# Fitting a minibinder to a PhiE125 gp8 family phage protein

How can a small helical protein cover a surface where hydrophobic side chains lie among charges, hydroxyls and loop backbone? That is the problem posed by this site on a PhiE125 gp8 family phage protein from Alphaproteobacteria.

Target sequence: MAVTISQQEGLPTAYPATPTGATTSASAAKVIWDRIEARCAHRWTARQVTWIVEGEGEWTPPLAPATITSAEVWESHAWTATTLNPSALGGFELPGDGPYRFTATVGGGEVPPAVAKAFVRLAEYIFAASEMPAGASKHSLSIGDAITRDTTRNPAWLARAMDYSGAADLLRPYRSL

Starting binder, 79 residues: SEEERRRREFERRLEELQRAYERARNREEYKRLLERVERQFDELLEFLRQLERWSEEEYILFTQFFFLLNRVFPAYKSQ

A model of the two together, with the target as the first chain:
């Protein structure tokens, strides 16, 4: 069995349309996707990924969807282009110990309804956590004070928002193992 | 440290943006504010991505900036 030694993800270069029901700016949506994708072995925002892999045998990209655009093996002190053979198990069959270097485009595709709902729930939770109900006085938006009291003293609050919003339950089919 | 200097600059920018939000009175002011907040939030994200780890102060800064963005956007849309 081949083993992934390193994974280097580039920054997303394309984002899905903001799910229906989420009123979120484009900049805020980047954060919400990042939080969702941190819990998943799936990417809906598109990016380039580079993997270093060692070992002979079966290898499956740790992230989906992935399209390998370059495959190299380390031979004679250099990276040399090599051919990837598909496996019957849906991954690739590596003929030698490597190491290998794979470059892929990762992410994109349709956003499943459950993921879209997770996005909306997380966005709603974040807005509620900001303590900005409709009609709130601008003076009561001494933003640092309100935010600090409720959310900012817990460095893990954003990670927990995935659980408390119910978004994490919707992502179970896609989560990292 | 250079990272601390940059963090404090973003903290000053955030304070300015928060005061601008408190003063905004019409659609055009909210529109200009939203553009400023989005631009500076994107710059903050770039700064934070360069860090190996976020300190607690950087996480608080991110959270406050992010919450401001999430308040300004609906306020603009409601005009």
């Amino acid at each position: 069995m081949a083993v992934t030694i390193s994974q280097q993800e580039g920054l997303p270069t394309a984002y899905p349309a903001t799910p229906t029901g989420a009123t979120t700016s484009a900049s805020a949506a980047k954060v919400i996707w990042d939080r969702i994708e941190a819990r998943c072995a799936h990417r809906w925002t598109a990016r380039q990924v580079t993997w270093i892999v060692e070992g002979e045998g079966e290898w499956t990209p740790p992230l989906a969807p992935a399209t390998i655009t370059s495959a190299e093996v380390w031979e004679s002190h250099a990276w040399t282009a090599t051919t990837l053979n598909p496996s019957a198990l849906g991954g690739f069959e590596l003929p030698g110990d490597g190491p290998y270097r794979f470059t892929a485009t990762v992410g994109g595709g349709e956003v499943p309804p459950a993921v879209a709902k997770a996005f909306v729930r997380l966005a709603e939770y974040i807005f509620a956590a900001s303590e900005m109900p409709a009609g709130a006085s601008k003076h009561s938006l001494s933003i640092g004070d309100a935010i600090t009291r409720d959310t900012t003293r817990n460095p893990a609050w954003l990670a927990r928002a995935m659980d408390y919003s119910g978004a994490a339950d919707l992502l179970r089919p896609y989560r990292s193992l | 440290s250079e990272e601390e200097r940059r963090r404090r600059e973003f903290e000053r920018r955030l304070e300015e943006l928060q005061r601008a939000y408190e003063r905004a009175r019409n659609r055009e002011e909210y529109k200009r504010l939203l553009e400023r907040v989005e631009r500076q939030f994107d710059e903050l994200l770039e700064f934070l991505r360069q860090l190996e780890r976020w300190s607690e102060e950087e996480y608080i800064l991110f959270t406050q900036f992010f919450f401001l963005l999430n308040r300004v956007f609906p306020a603009y849309k409601s005009q």

Nothing here is measured in a lab: the structures are predicted, and each effect is judged by how the model scores the interface. Each mutant is made from the template, the best design so far, and compared with it. Mutations always refer to the binder.

## 1. F41V

Problem: What happens when phenylalanine 41 in helix 2 shrinks to valine?

Solution: The mutant is far inferior by the score and is dropped. F41 rests against target S27 and V31, whereas valine reaches only S27. The ring probably supplies the reach needed to cover hydrophobic V31.

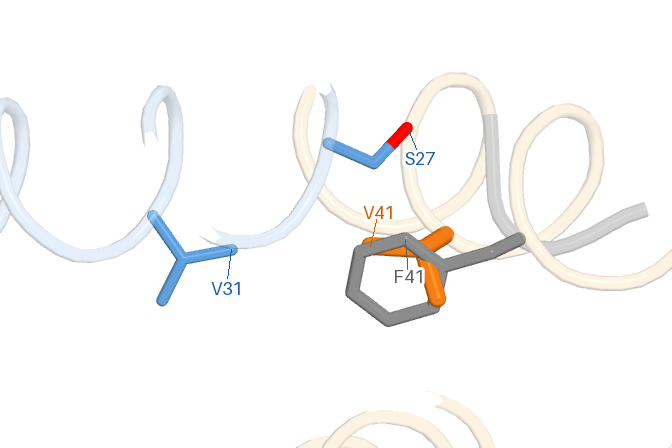
F41V beside target S27 and V31, with the old side chain gray, the new one orange and target residues blue. The close-ups each come from a single predicted structure, whose polar contacts are dashed; the text follows the consensus of the predictions, so the two can differ.

## 2. P74A

Problem: How does alanine compare with proline 74 in helix 3?

Solution: P74A is predicted to stabilize the complex and joins the template. Proline's contact with target F127 disappears and alanine finds no steady partner, but binder N70 gains a hydrogen bond to target S130. Restoring a backbone NH may let the helix settle more favorably.

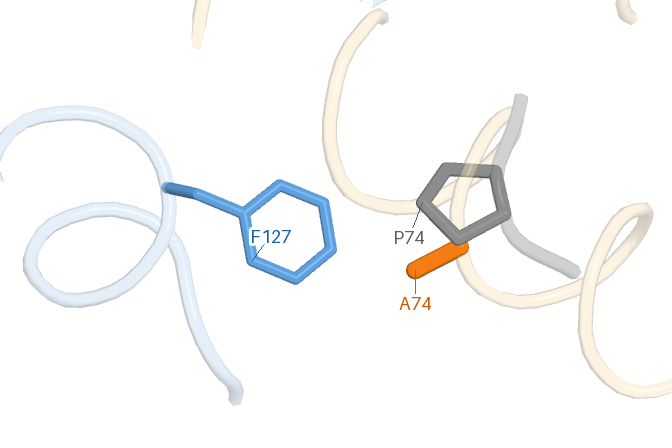
P74A beside target F127.

## 3. Y59E

Problem: What follows from replacing tyrosine 59 in helix 3 with glutamate?

Solution: This mutant is expected to be a stronger binder and becomes the template. Tyrosine touches target P155 and W157; glutamate keeps only P155. Binder T63 also loses W157, but binder F66, F67 and N70 gain packing on target L158, T152 and I126, respectively. Removing the ring may help the rest of the helix seat itself.

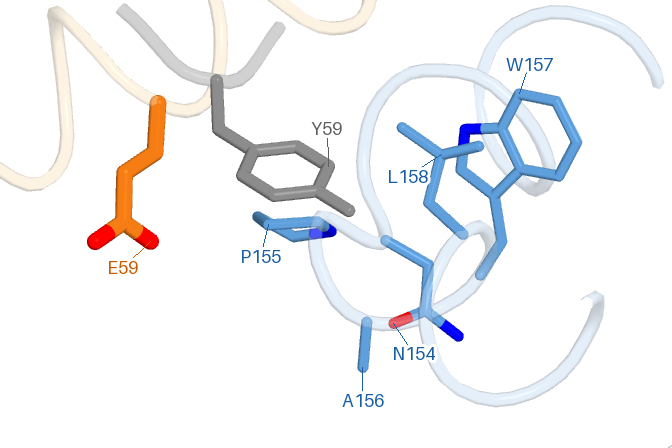
Y59E with target N154 through L158.

## 4. L45E

Problem: What does glutamate do in place of leucine 45 in helix 2?

Solution: It is predicted to destabilize the complex, so leucine stays. Packing against target K30 and V31 gives way to a negative charge near target D34. The salt bridges from binder D42 to K30 and binder R49 to D34 vanish too. Repulsion and lost hydrophobic cover probably both contribute.

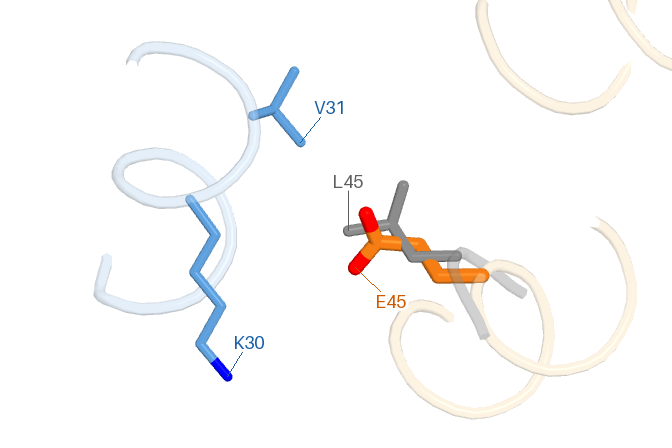
L45E beside target K30 and V31.

## 5. T63I

Problem: How does isoleucine fare in place of threonine 63 in helix 3?

Solution: A weaker binder is expected, and the template stands. Threonine lies against target T152, while isoleucine holds no steady contact, and binder F66 loses target L158. A bulkier side chain branched close to the backbone may fit poorly here.

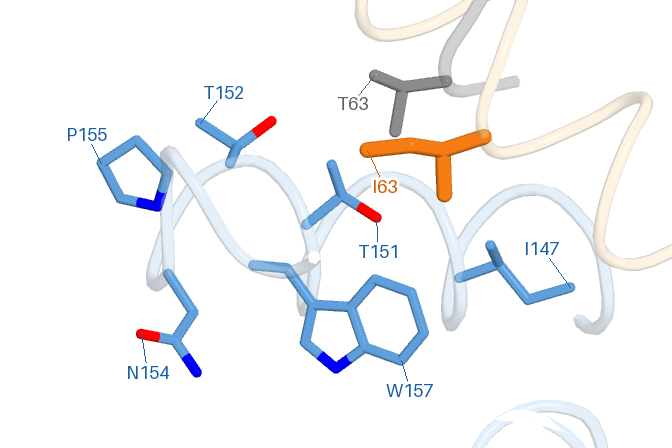
T63I among target residues including T152, P155 and W157.

## 6. T63Q

Problem: What if the same threonine becomes glutamine, a longer polar residue?

Solution: By the score, T63Q is inferior and is set aside. Glutamine trades target T152 for packing and a hydrogen bond with target W157. However, the binder shifts, and its A74 and K77 lose target E131 and F127. Those losses may outweigh the new bond.

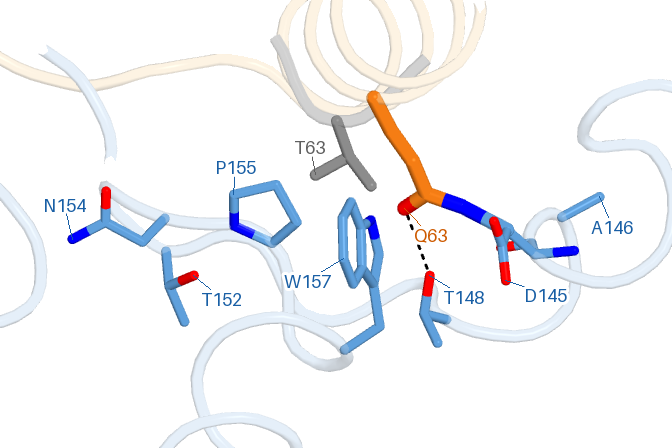
T63Q among target residues including T148, T152 and W157.

## 7. E22D

Problem: What is the effect of shortening glutamate 22 in helix 1 to aspartate?

Solution: The score is essentially unchanged, and E22 stays. Both acids only graze target K138 and S142, so their length probably matters little.

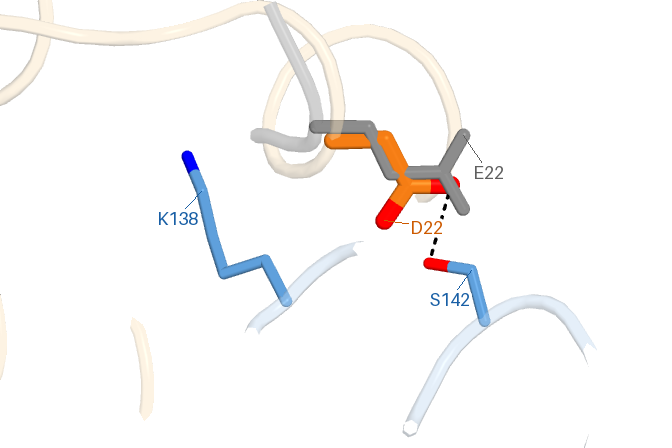
E22D near target K138 and S142.

## 8. T63S

Problem: What happens when threonine 63 loses its methyl group to become serine?

Solution: Predicted binding is comparable, and the mutation is not kept. In place of packing on target T152, serine hydrogen-bonds to that residue's backbone and to target W157, and touches P155. The new bonds may only repay the cost of taking polar groups out of water.

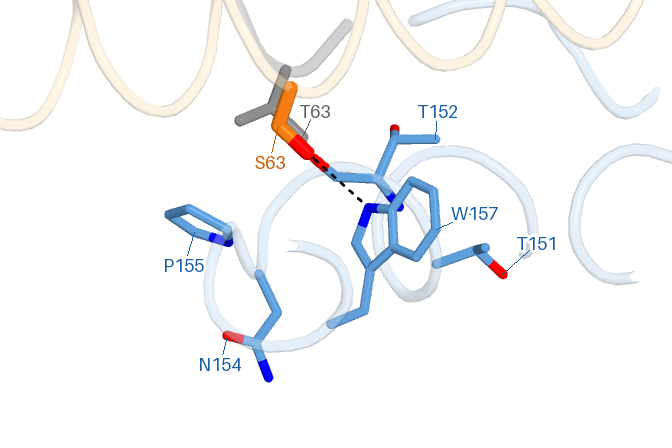
T63S with target T151, T152, N154, P155 and W157.

## 9. R25S

Problem: How does the design respond when loop arginine 25 becomes serine?

Solution: The mutant scores about level with the template, which stands. Arginine sits near the like charge of target K138, and serine makes no lasting contact. Any repulsion relieved is apparently minor.

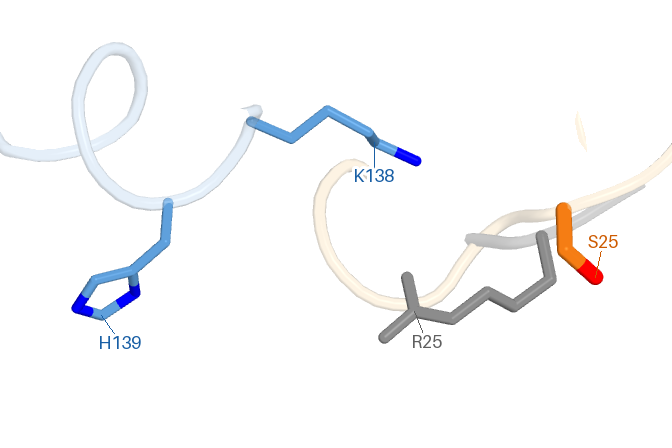
R25S near target K138 and H139.

## 10. F73Y

Problem: What comes of adding a hydroxyl to phenylalanine 73 in helix 3?

Solution: Similar affinity is expected, so F73 remains. Both rings lie against target T23, T24, S25 and F127, and tyrosine adds a hydrogen bond to the T24 backbone. The shared ring packing seems to be what counts.

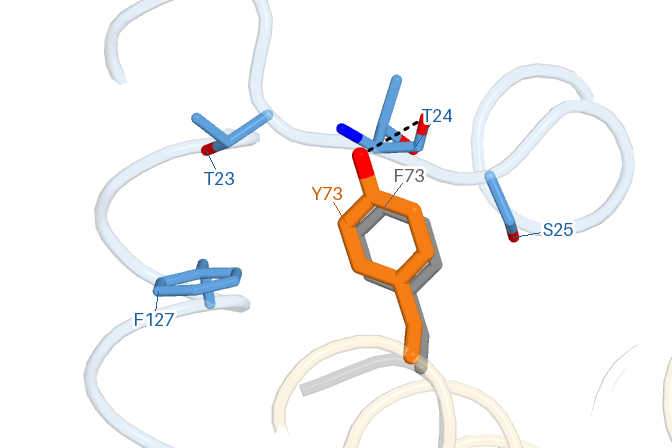
F73Y against target T23, T24, S25 and F127.

## 11. Y30F

Problem: What comes of removing the hydroxyl from tyrosine 30 in helix 2?

Solution: The complex is predicted to be about as stable, and the template is retained. Tyrosine's hydrogen bond to target K138 is lost, and phenylalanine has no steady partner. That bond appears dispensable, perhaps because water can replace it.

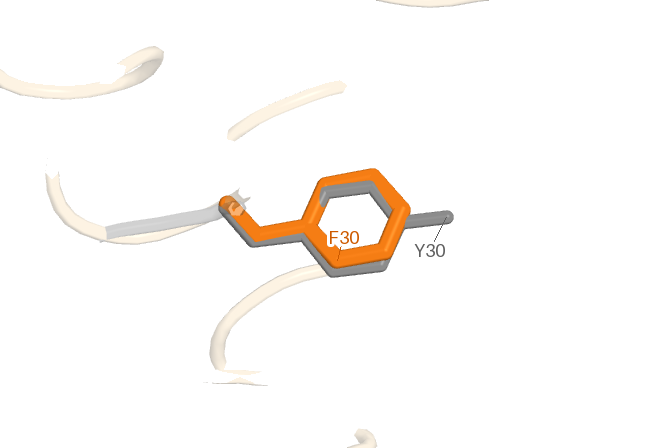
Y30F, with the old binder laid onto the new pose.

## 12. F62I

Problem: How does isoleucine compare with phenylalanine 62 in helix 3?

Solution: The mutant is expected to be a much weaker binder and is discarded. F62 contacts both target V31 and L158, while isoleucine holds neither. Hydrophobicity alone seems insufficient without the ring's length and shape.

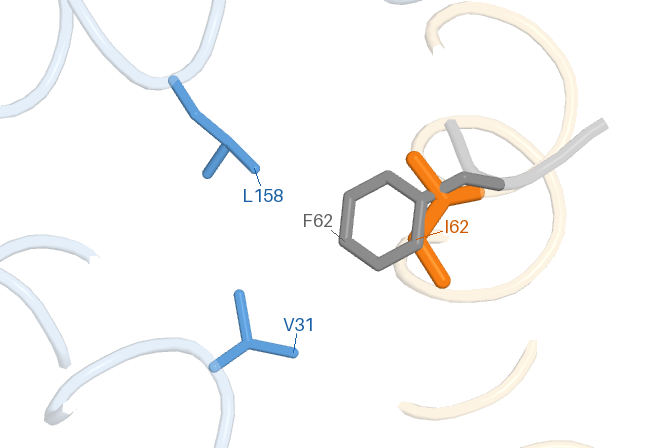
F62I beside target V31 and L158.

## 13. D42H

Problem: What happens when aspartate 42 in helix 2 becomes histidine?

Solution: D42H is far inferior by the score, so aspartate stays. D42 hydrogen-bonds to target S27 and forms a salt bridge with target K30. Bulkier, mostly neutral histidine probably cannot reproduce this pairing, but the mutant cannot be placed reliably, so its contacts are unknown.

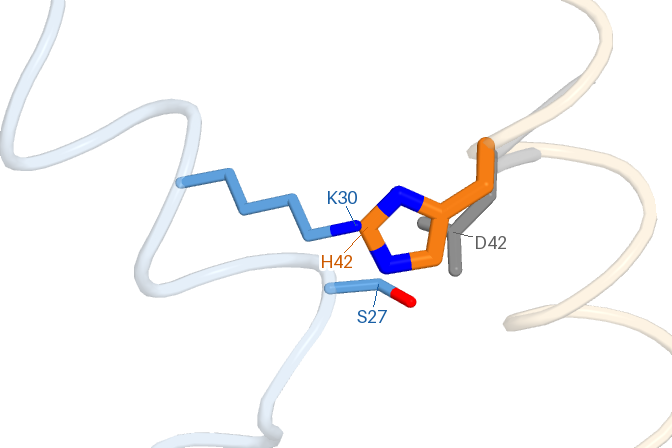
D42H laid onto the earlier design's pose, beside target S27 and K30.

## 14. F66L

Problem: What does leucine do in place of phenylalanine 66 in helix 3?

Solution: Predicted binding barely changes, and F66 is retained. Leucine keeps target A28, I126 and W157 but gives up V31 and L158. The binder shifts and gains contacts with target S27 and N154, which may compensate.

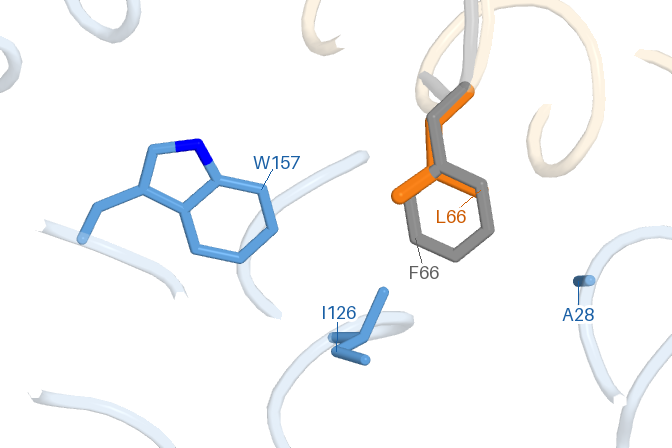
F66L with target A28, I126 and W157, the old binder laid onto the new pose.

## 15. T63F

Problem: How does an aromatic ring fare in place of threonine 63?

Solution: The two are roughly equivalent by the score, and threonine stays. Phenylalanine exchanges target T152 for N154 and W157, while binder F66 loses W157, so the changes may cancel. Size alone evidently does not explain this position's preferences.

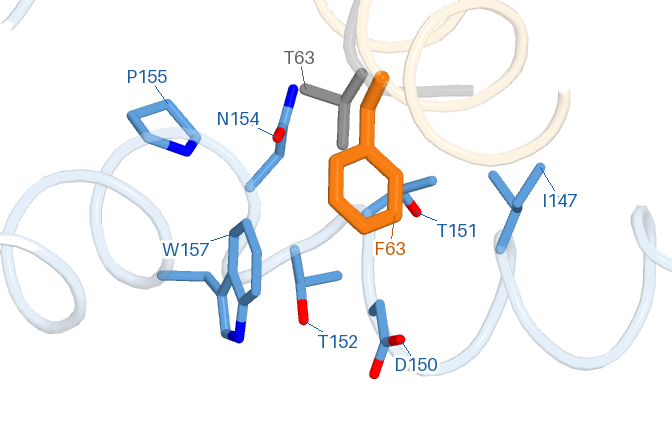
T63F among target residues including T152, N154 and W157.

## 16. R49Y

Problem: What follows from replacing arginine 49 in helix 2 with tyrosine?

Solution: The mutant is superior by the score and becomes the template. Arginine touches target L11 and forms a salt bridge with target D34. Tyrosine instead packs against D34 and makes a backbone hydrogen bond with target R153. The pose shifts, and the binder's loop meets target T152 through R53 packing and a backbone-to-backbone hydrogen bond from W54. These gains plausibly outweigh the lost salt bridge and lost contacts with target K138.

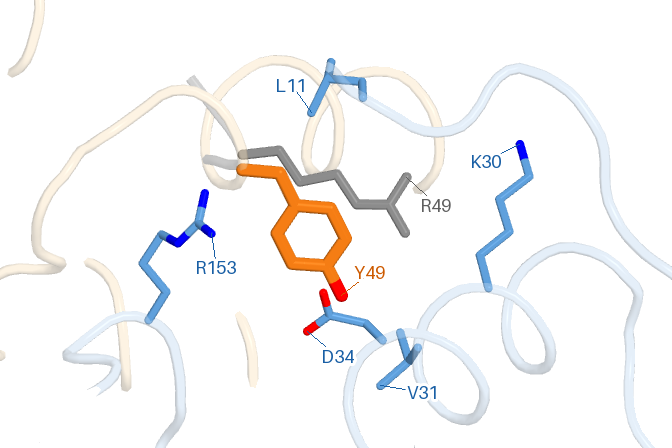
R49Y with target L11, K30, V31, D34 and R153, the old binder laid onto the new pose.

## 17. T63I

Problem: How does isoleucine at position 63 fare in the template carrying Y49?

Solution: It is predicted to destabilize the complex greatly and is rejected. Threonine now packs against target L141 and W157 and hydrogen-bonds to W157. Isoleucine keeps only the W157 packing, while binder Y49 and R53 lose their packing on target D34 and T152. The penalty exceeds that in mutant 5, perhaps because threonine does more in this pose.

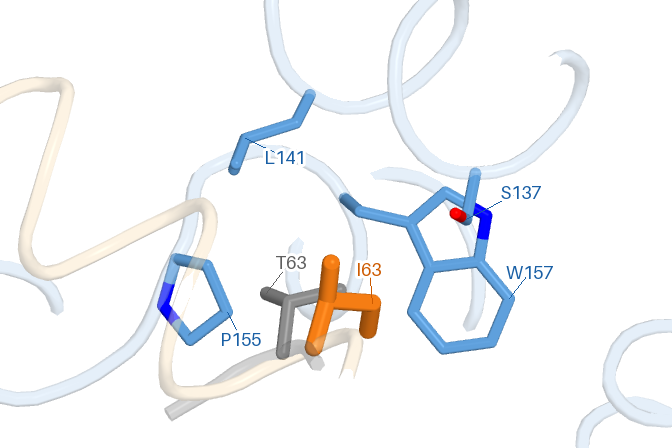
T63I with target S137, L141, P155 and W157.

## What this target wants from a binder

The best design is R49Y/Y59E/P74A. It is far superior to the start by the score, and its interface is confidently predicted.

Final sequence: SEEERRRREFERRLEELQRAYERARNREEYKRLLERVERQFDELLEFLYQLERWSEEEEILFTQFFFLLNRVFAAYKSQ

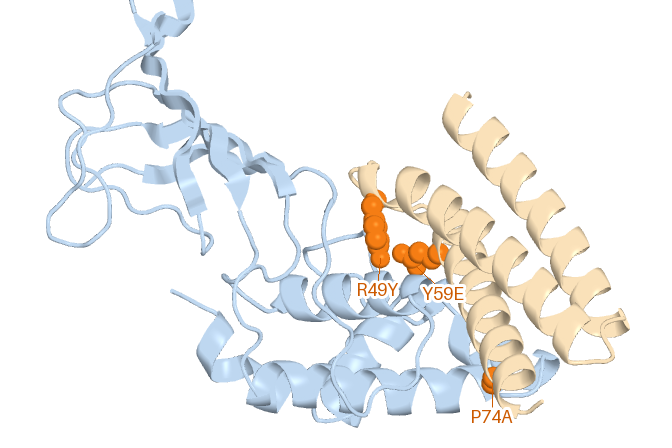
The final complex, with the target pale blue, the binder pale orange and the side chains of R49Y/Y59E/P74A as orange spheres.

The predictions favor hydrophobic cover over target V31, supplied by aromatic rings at binder positions 41 and 62 and leucine at 45, with aspartate at 42 meeting target S27 and K30. Nearby packing is more forgiving: binder position 66 accepts phenylalanine or leucine, and 73 phenylalanine or tyrosine.

They also favor tyrosine at 49, glutamate at 59 and alanine at 74, each apparently helping other binder residues engage. Threonine suits position 63, beside target W157; serine and phenylalanine match it in an earlier template but are untested in the final one. The mutations at 22, 25 and 30 make little difference.

The predictions argue against small branched replacements for binder F41 or F62, a negative charge at 45 near target D34, histidine at 42, and isoleucine or glutamine at 63. They do not reliably reward an added hydrogen bond, so each is best weighed against what the rest of the interface gives up.